Student: The target is small ribosomal subunit protein uS4 from the Parcubacteria group: MKIGPKYKIARRLKAPIFEKTQTQKYSLREERKNKKRSFNKPKTDFGTQLNEKQKARMFYCVTEKQFAKYVNQALSKKTSSPTINLLKSLEHRLDNVVWRAGILPTHLAARQAVAHGHFLVNGKKVYVPSFSVKGGDKITVRQGSQGSKMFSELENKIIETKSPDWISWDTKTKELSVKDSSFIEKSDLLFDLGQVIEYYQR

The starting binder is a nanobody, numbered sequentially along its chain: QVQLQESGGGLVQAGGSLRLSCAASGSTISDNVMGWYRQAPGKEREFVAAITSVDITHYADSVKGRFTISRDNAKNTVYLQMNSLKPEDTAVYYCAVLDEDLNEWDYWGQGTQVTVSS

The two are predicted to dock like this:
């Protein structure tokens, strides 16, 4: 997936949806610019819902086709809230999990690392960034990859990263562990999932 | 670079119907969000309808139930079927392509006049 100028996109959406836009320096710079005026405020429900959908999609670096598929799946599951179901689908992606653990510095880098076969799930190599990680799964870096610059200081990166409670690192087994279904709760989301769902509902 | 050409406008009596077409050339639009806007004399351009690359449709409240947006990707064309037309629908109608990354409407057509007489 190719993404355009990230600072311009984040400014237009008024959300720090890319990792390089999550710095204090960027935030202070954007506060000064935003005080002058908001030029790109949506005037319609469509525009508002589009903004929230784009924030979520760009945050996870997911194509529109795959994102729409997640929304359809979330809507079809009648036993749970569609917003929670959607969040679980996005958060369970293997590329997102390794990013949240701090193994890779960006979602794009995490996606590429998964696609290149650097990760095992339960001892088996997985090449699919969208692989749905389940509770109880164990994720490791393939032994042949651990000597590369990409994974230098791996344990330090993981320890220094403030991961969500549902992802944990075991220093003895050298494994990421993922907790089951109760791990998804409200969080400080950069986007409104209710508005995202509304974008896809007629 | 996409170029958009609207057609199908004209004069119609209230209660009547028109079908607008927006033919795209220079680039394929099948992966794009396409939209229709309209502008009455002395008013700002206002949103009418949009259709996403996965065929989800959106409508302004003022046209819901009366207008239907659709696309034919084989013809690289977007349509606006306008039924139960009212004098308030009188405007120049424009189609446009959305740049989803920037959340900006780009590549506007020249517009087609719709006039609804009472």
């Amino acid at each position: 997936m190719k993404i355009g100028p990230k600072y311009k996109i984040a400014r237009r959406l008024k959300a720090p949806i890319f990792e390089k836009t999550q710095t204090q320096k960027y935030s202070l710079r954007e506060e000064r610019k935003n005080k002058k005026r908001s030029f790109n405020k949506p005037k319609t429900d469509f525009g508002t819902q589009l903004n929230e959908k784009q924030k979520a999609r760009m945050f996870y670096c997911v194509t529109e086709k795959q994102f729409a598929k997640y929304v359809n799946q979330a809507l079809s599951k009648k036993t749970s809230s569609p917003t929670i179901n959607l969040l679980k689908s996005l958060e369970h992606r293997l590329d997102n999990v390794v990013w949240r653990a701090g193994i890779l510095p960006t979602h794009l880098a995490a996606r590429q690392a998964v696609a290149h076969g650097h990760f095992l799930v339960n001892g088996k190599k997985v090449y699919v960034p969208s692989f749905s990680v389940k509770g109880g799964d164990k994720i490791t870096v393939r032994q042949g990859s651990q000597g590369s610059k990409m994974f230098s200081e791996l344990e330090n990166k993981i320890i220094e990263t403030k991961s969500p409670d549902w992802i944990s690192w075991d220093t003895k087994t050298k494994e990421l562990s993922v907790k089951d279904s109760s791990f998804i709760e409200k969080s400080d989301l950069l986007f409104d999932l209710g508005q995202v769902i509304e974008y896809y509902q007629r | 670079q996409v170029q958009l050409q609207e057609s199908g406008g004209g004069l119609v009596q209230a209660g009547g119907s028109l079908r607008l077409s927006c033919a795209a050339s220079g680039s394929t639009i099948s992966d794009n969000v396409m939209g229709w806007y309209r502008q009455a004399p002395g008013k700002e351009r206002e949103f009418v309808a949009a259709i996403t690359s996965v065929d989800i449709t959106h409508y302004a409240d003022s046209v819901k139930g009366r207008f239907t947006i659709s696309r034919d990707n084989a013809k690289n064309t977007v349509y606006l079927q306008m039924n139960s037309l009212k004098p308030e629908d009188t405007a120049v109608y424009y189609c446009a392509v959305l740049d989803e990354d920037l959340n900006e409407w780009d590549y506007w057509g020249q517009g087609t006049q719709v006039t609804v007489s009472s």

How does it sit?

Tutor: The binder's CDR2 lies against target F46, A68, Y199 and Y200. Its acidic CDR3 forms salt bridges with target R12, K53 and R57. In its framework, E44 pairs with target K43, and F47 rests on target T44 and F46. All structures and binding outcomes here are computed, not measured. Each trial is compared with the baseline, the best design so far.

Student: Binder H58, in CDR2, packs against target F46 and Y199 and hydrogen-bonds to the Y199 backbone. Would H58->E be a step backward?

Tutor: Yes, predicted binding worsens sharply, and no reliable pose emerges. Replacing a ring with a carboxylate probably suits this aromatic patch poorly.

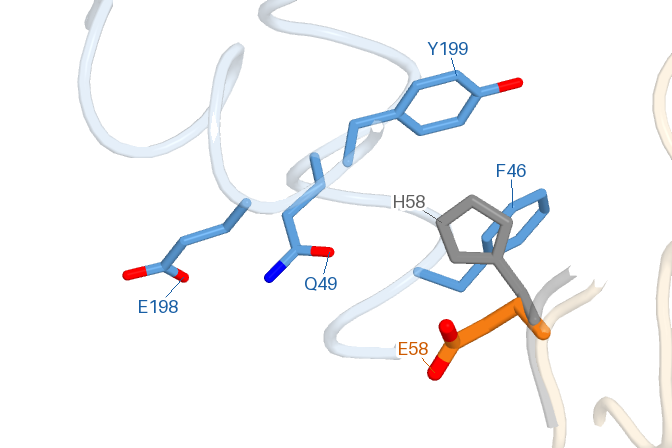
H58->E near target F46 and Y199, with the old side chain gray, the new one orange and target residues blue. Here and below, any dashes link polar atoms that lie close in one sampled model; the text goes by what most predictions agree on, which may be fewer bonds.

Student: Binder V54 touches target A68, and L102 in CDR3 touches target K8. Would V54->K + L102->Y leave binding unaffected?

Tutor: Yes, essentially unaffected in the prediction, so the baseline stays. The lysine only grazes A68, while the tyrosine lies on target K2. Contacts gained and lost elsewhere in CDR3 may cancel out.

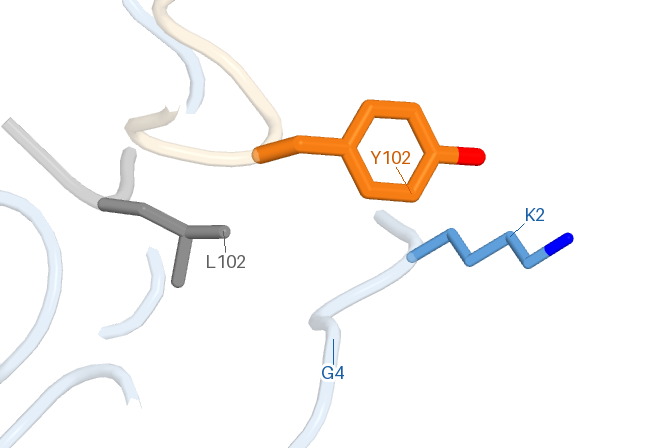
L102->Y near target K2 and G4, with the old binder laid onto the new pose.

Student: Binder E100 makes salt bridges with target K53 and R57 and a backbone hydrogen bond to Q54. Binder N103 touches target L50 and hydrogen-bonds to N51. Evaluate E100->P + N103->K.

Tutor: Predicted affinity decreases greatly, with no dependable pose. Proline removes a charge and constrains the backbone, while lysine adds positive charge near a basic surface. Either could be responsible.

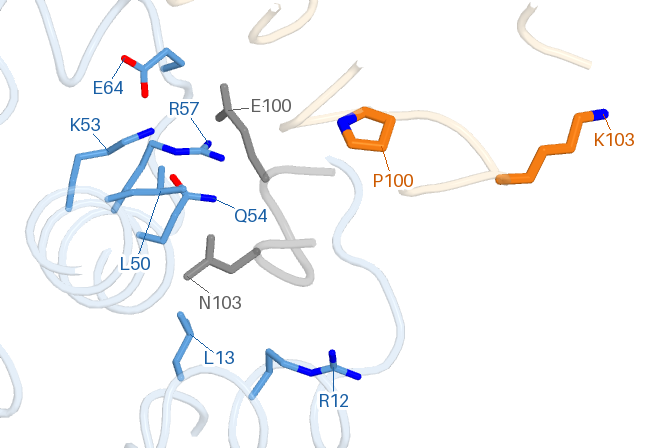
E100->P + N103->K laid onto the earlier pose, near target R12, K53, Q54 and R57.

Student: Binder S53 grazes target E64, and binder L98 packs against target L50. How would you describe the impact of S53->D + L98->V?

Tutor: Negative, most likely, and the modelled pose is uncertain. Aspartate might repel E64, or the shorter valine might lose its reach to L50.

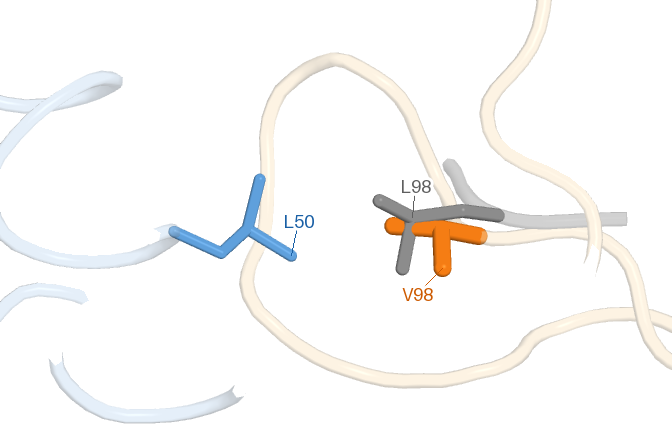
L98->V near target L50.

Student: At that same serine beside target E64, would S53->N be a step backward?

Tutor: No, the prediction is more like standing still, and serine stays. Asparagine also just brushes E64, so it seems to add little.

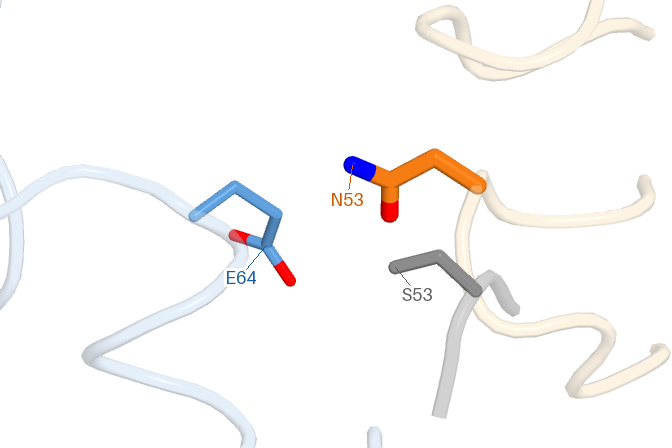
S53->N near target E64.

Student: Binder I56 touches target Y200, and H58 still lies against target F46 and Y199. Is it true that I56->L + H58->F leaves binding unaffected?

Tutor: No, predicted binding rises, and the pair enters the baseline. Leucine contacts target Y199, Y200 and R202, while phenylalanine contacts F46, Y199 and R202. Broader nonpolar packing plausibly outweighs the lost hydrogen bond, though neither substitution can take the credit alone. Binder D101 also trades its contacts with target I9 and M58 for a salt bridge to R57.

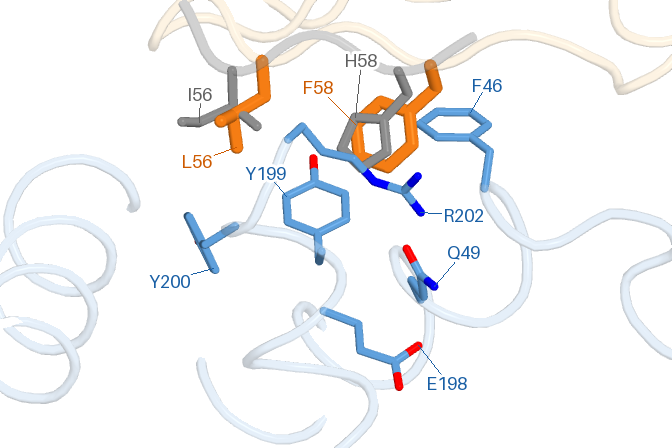
I56->L + H58->F near target F46, Y199, Y200 and R202.

Student: Binder D101 now has that salt bridge, and binder W105 rests on target F46. Evaluate D101->M + W105->V.

Tutor: Predicted affinity decreases. Methionine reaches target M58, but the salt bridge is gone, and valine makes no lasting contact. Losing either the charge pair or the large ring could explain it.

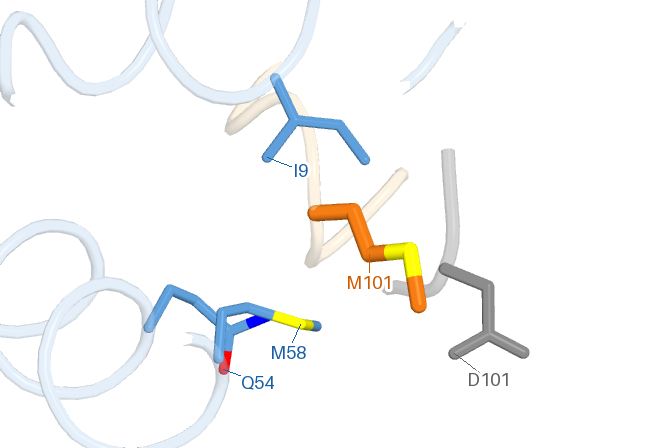
D101->M near target I9, Q54 and M58, with the old binder laid onto the new pose.

Student: Binder V33, in CDR1, only skims target F46 and Y199. What is the impact of V33->I?

Tutor: Positive, by the prediction, so it joins the baseline. Isoleucine packs against target L50, which binder L98 stops touching. The extra carbon may fill this hydrophobic space better.

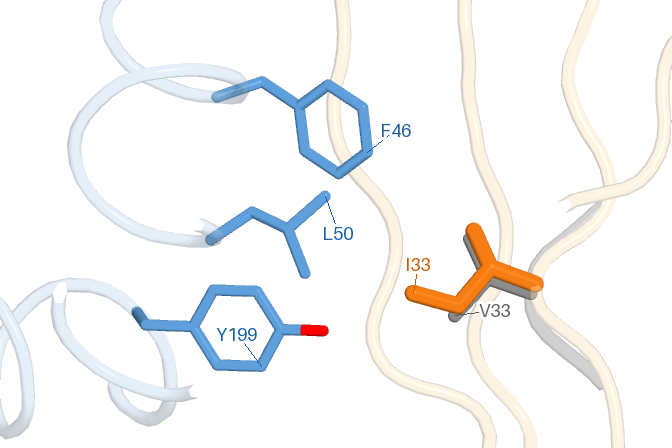
V33->I near target F46, L50 and Y199.

Student: Binder F58 contacts target F46, Y199 and R202, and D101 pairs with target R57. Would F58->V + D101->L be a step backward?

Tutor: Yes, a large one in the model, leaving no trustworthy pose. An aromatic ring and a salt-bridging charge disappear together, and both may matter.

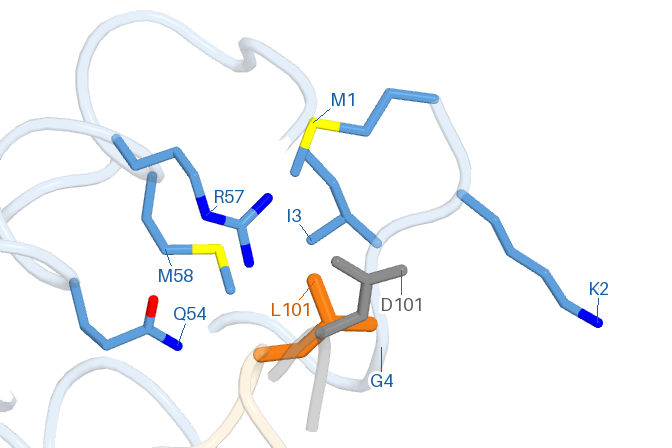
D101->L laid onto the earlier pose, near target Q54, R57 and M58.

Student: Binder N103 now touches target L13 and Q54, hydrogen-bonding to the latter. Would N103->E leave binding unaffected?

Tutor: Yes, predicted binding is about the same, and asparagine stays. The new residue makes a backbone hydrogen bond to target R12 but no salt bridge, so its charge apparently goes unused.

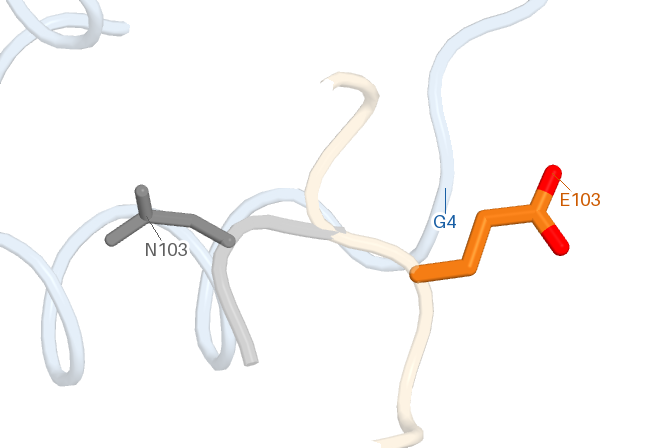
N103->E near target G4, with the old binder laid onto the new pose.

Student: Evaluate D101->V alone, at the binder aspartate that pairs with target R57.

Tutor: Predicted affinity decreases. Valine only brushes target G4, I9 and M58, and neighboring binder E100 loses its backbone hydrogen bond to R57. This isolates position 101, suggesting that the charge pair is worth more than light hydrophobic contact. The methionine and leucine trials fit that reading.

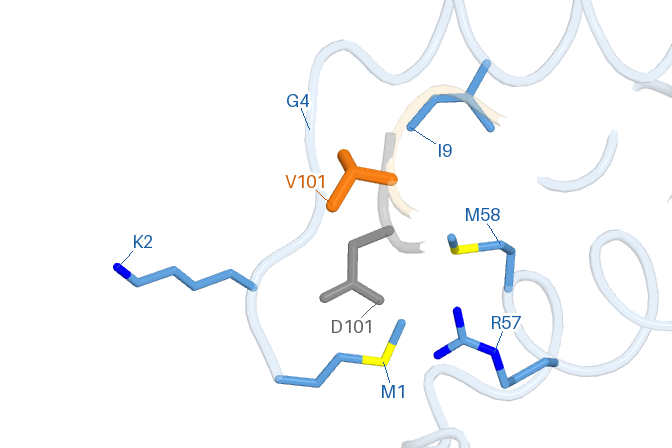
D101->V near target G4, I9, R57 and M58.

Student: Binder L56 lies against target Y199, Y200 and R202. How would you describe the impact of L56->E?

Tutor: Strongly negative in the prediction, with no convincing pose. Although R202 offers a positive charge, the two tyrosines probably favor a nonpolar partner over a carboxylate that is costly to bury.

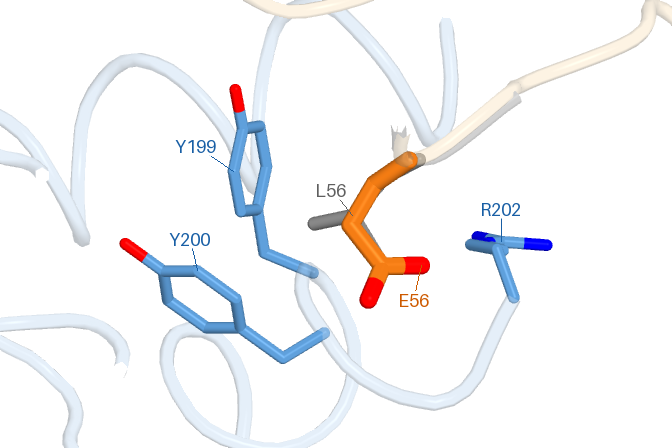
L56->E near target Y199, Y200 and R202.

Student: Binder V54 still touches target A68. Would V54->L be a step backward?

Tutor: No, it is a predicted step forward, and the baseline takes it. Leucine makes only glancing contact with target E64, A68 and Y200, so the contacts do not really explain the gain.

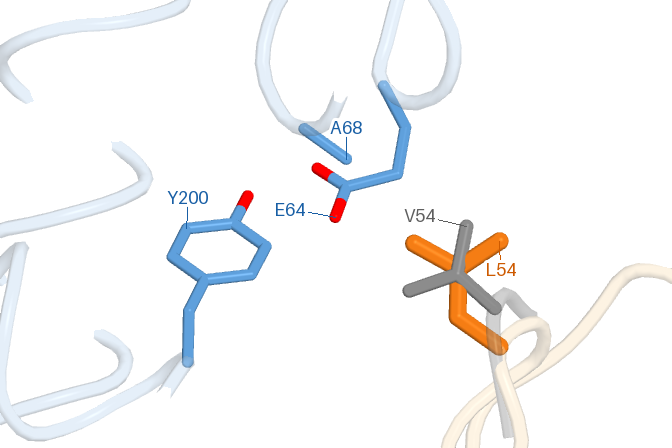
V54->L near target E64, A68 and Y200.

Student: Binder L102 now hydrogen-bonds to target R12 through its backbone. Would L102->G leave binding unaffected?

Tutor: Yes, essentially unaffected in the model, so leucine remains. Glycine grazes target R12, Q54 and M58, and binder E104 loses a salt bridge to target K8. The leucine side chain seems to contribute little.

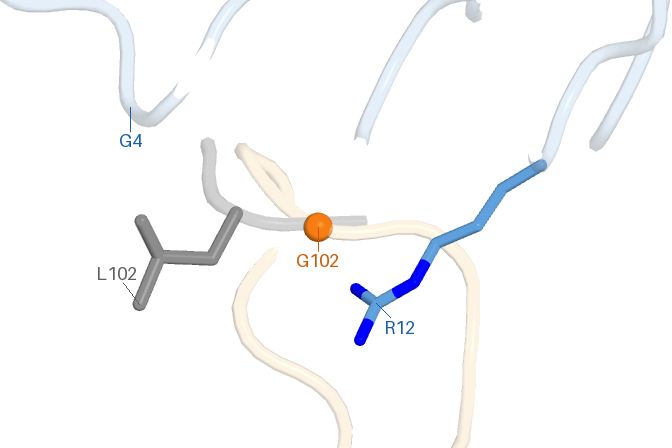
L102->G near target G4 and R12.

Student: Binder L54 lightly touches target E64, A68 and Y200, while F58 contacts target F46, Y199 and R202. Evaluate L54->I + F58->Y.

Tutor: Predicted affinity decreases. Isoleucine packs against Y200, and tyrosine keeps the ring contacts while adding a hydrogen bond to the Y199 backbone. However, binder L56 loses touch with Y199. The pair may disturb the fit of CDR2, but neither substitution can be singled out.

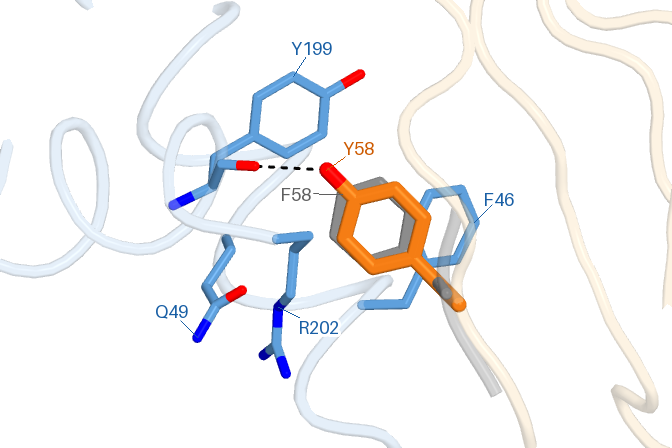
F58->Y near target F46, Y199 and R202.

Student: Binder L102 has its backbone bond to target R12, and N103 touches target L13 and Q54. What is the impact of L102->G + N103->V?

Tutor: Positive, according to the prediction, and both enter the baseline. Valine nestles among target I9, R12, L13 and M58, while the glycine backbone hydrogen-bonds to target Q54. Since L102->G alone changed little, valine filling this largely nonpolar patch is the likelier cause, though it may need the glycine's flexibility.

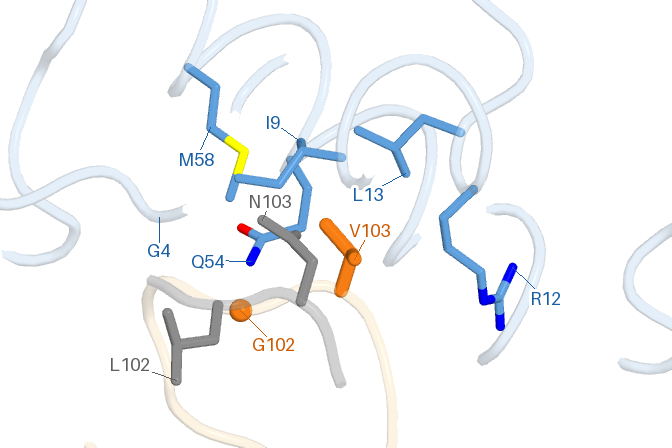
L102->G + N103->V near target I9, R12, L13, Q54 and M58.

Student: Binder S53 still just brushes target E64. Would S53->R be a step backward?

Tutor: Yes, predicted binding worsens, so serine stays. Arginine forms no salt bridge with E64, nor any stable target contact. The contacts leave the drop unexplained, but a nearby opposite charge does not guarantee a pair.

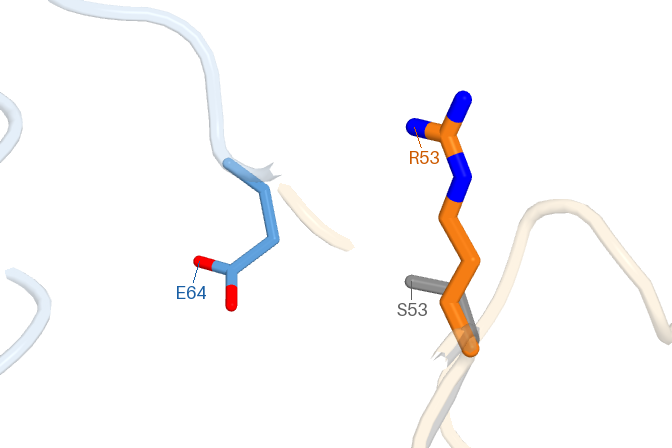
S53->R near target E64.

Student: Which design is best overall?

Tutor: The one carrying V33->I + V54->L + I56->L + H58->F + L102->G + N103->V. It is predicted to bind far better than the start, with a confidently modelled interface: QVQLQESGGGLVQAGGSLRLSCAASGSTISDNIMGWYRQAPGKEREFVAAITSLDLTFYADSVKGRFTISRDNAKNTVYLQMNSLKPEDTAVYYCAVLDEDGVEWDYWGQGTQVTVSS

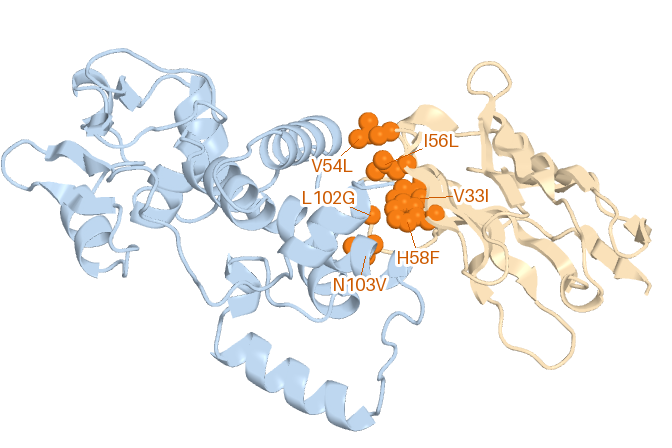
The final complex, with the target pale blue, the binder pale orange and side chains that differ from the start as orange spheres.

Student: What does this target want from a binder?

Tutor: The predictions favor nonpolar packing combined with well-placed acids. Binder L56 and F58 cover the patch formed by target F46, Y199, Y200 and R202, with binder F47, A50 and W105 also meeting F46. A small hydrophobic residue at binder 103, tested beside G102, suits target I9, L13 and M58. Isoleucine at binder 33 and leucine at 54 are favored too, for less clear reasons.

The final model pairs binder E44, E100, D101 and E104 with target K43, K53, R57 and K8, respectively. Of these acids, only D101 is tested alone. The predictions argue against glutamate at binder 56 or 58, a hydrophobic replacement for D101 and arginine at 53. Shrinking binder F58 or W105 and putting proline at 100 also look unfavorable, although each comes paired with another substitution.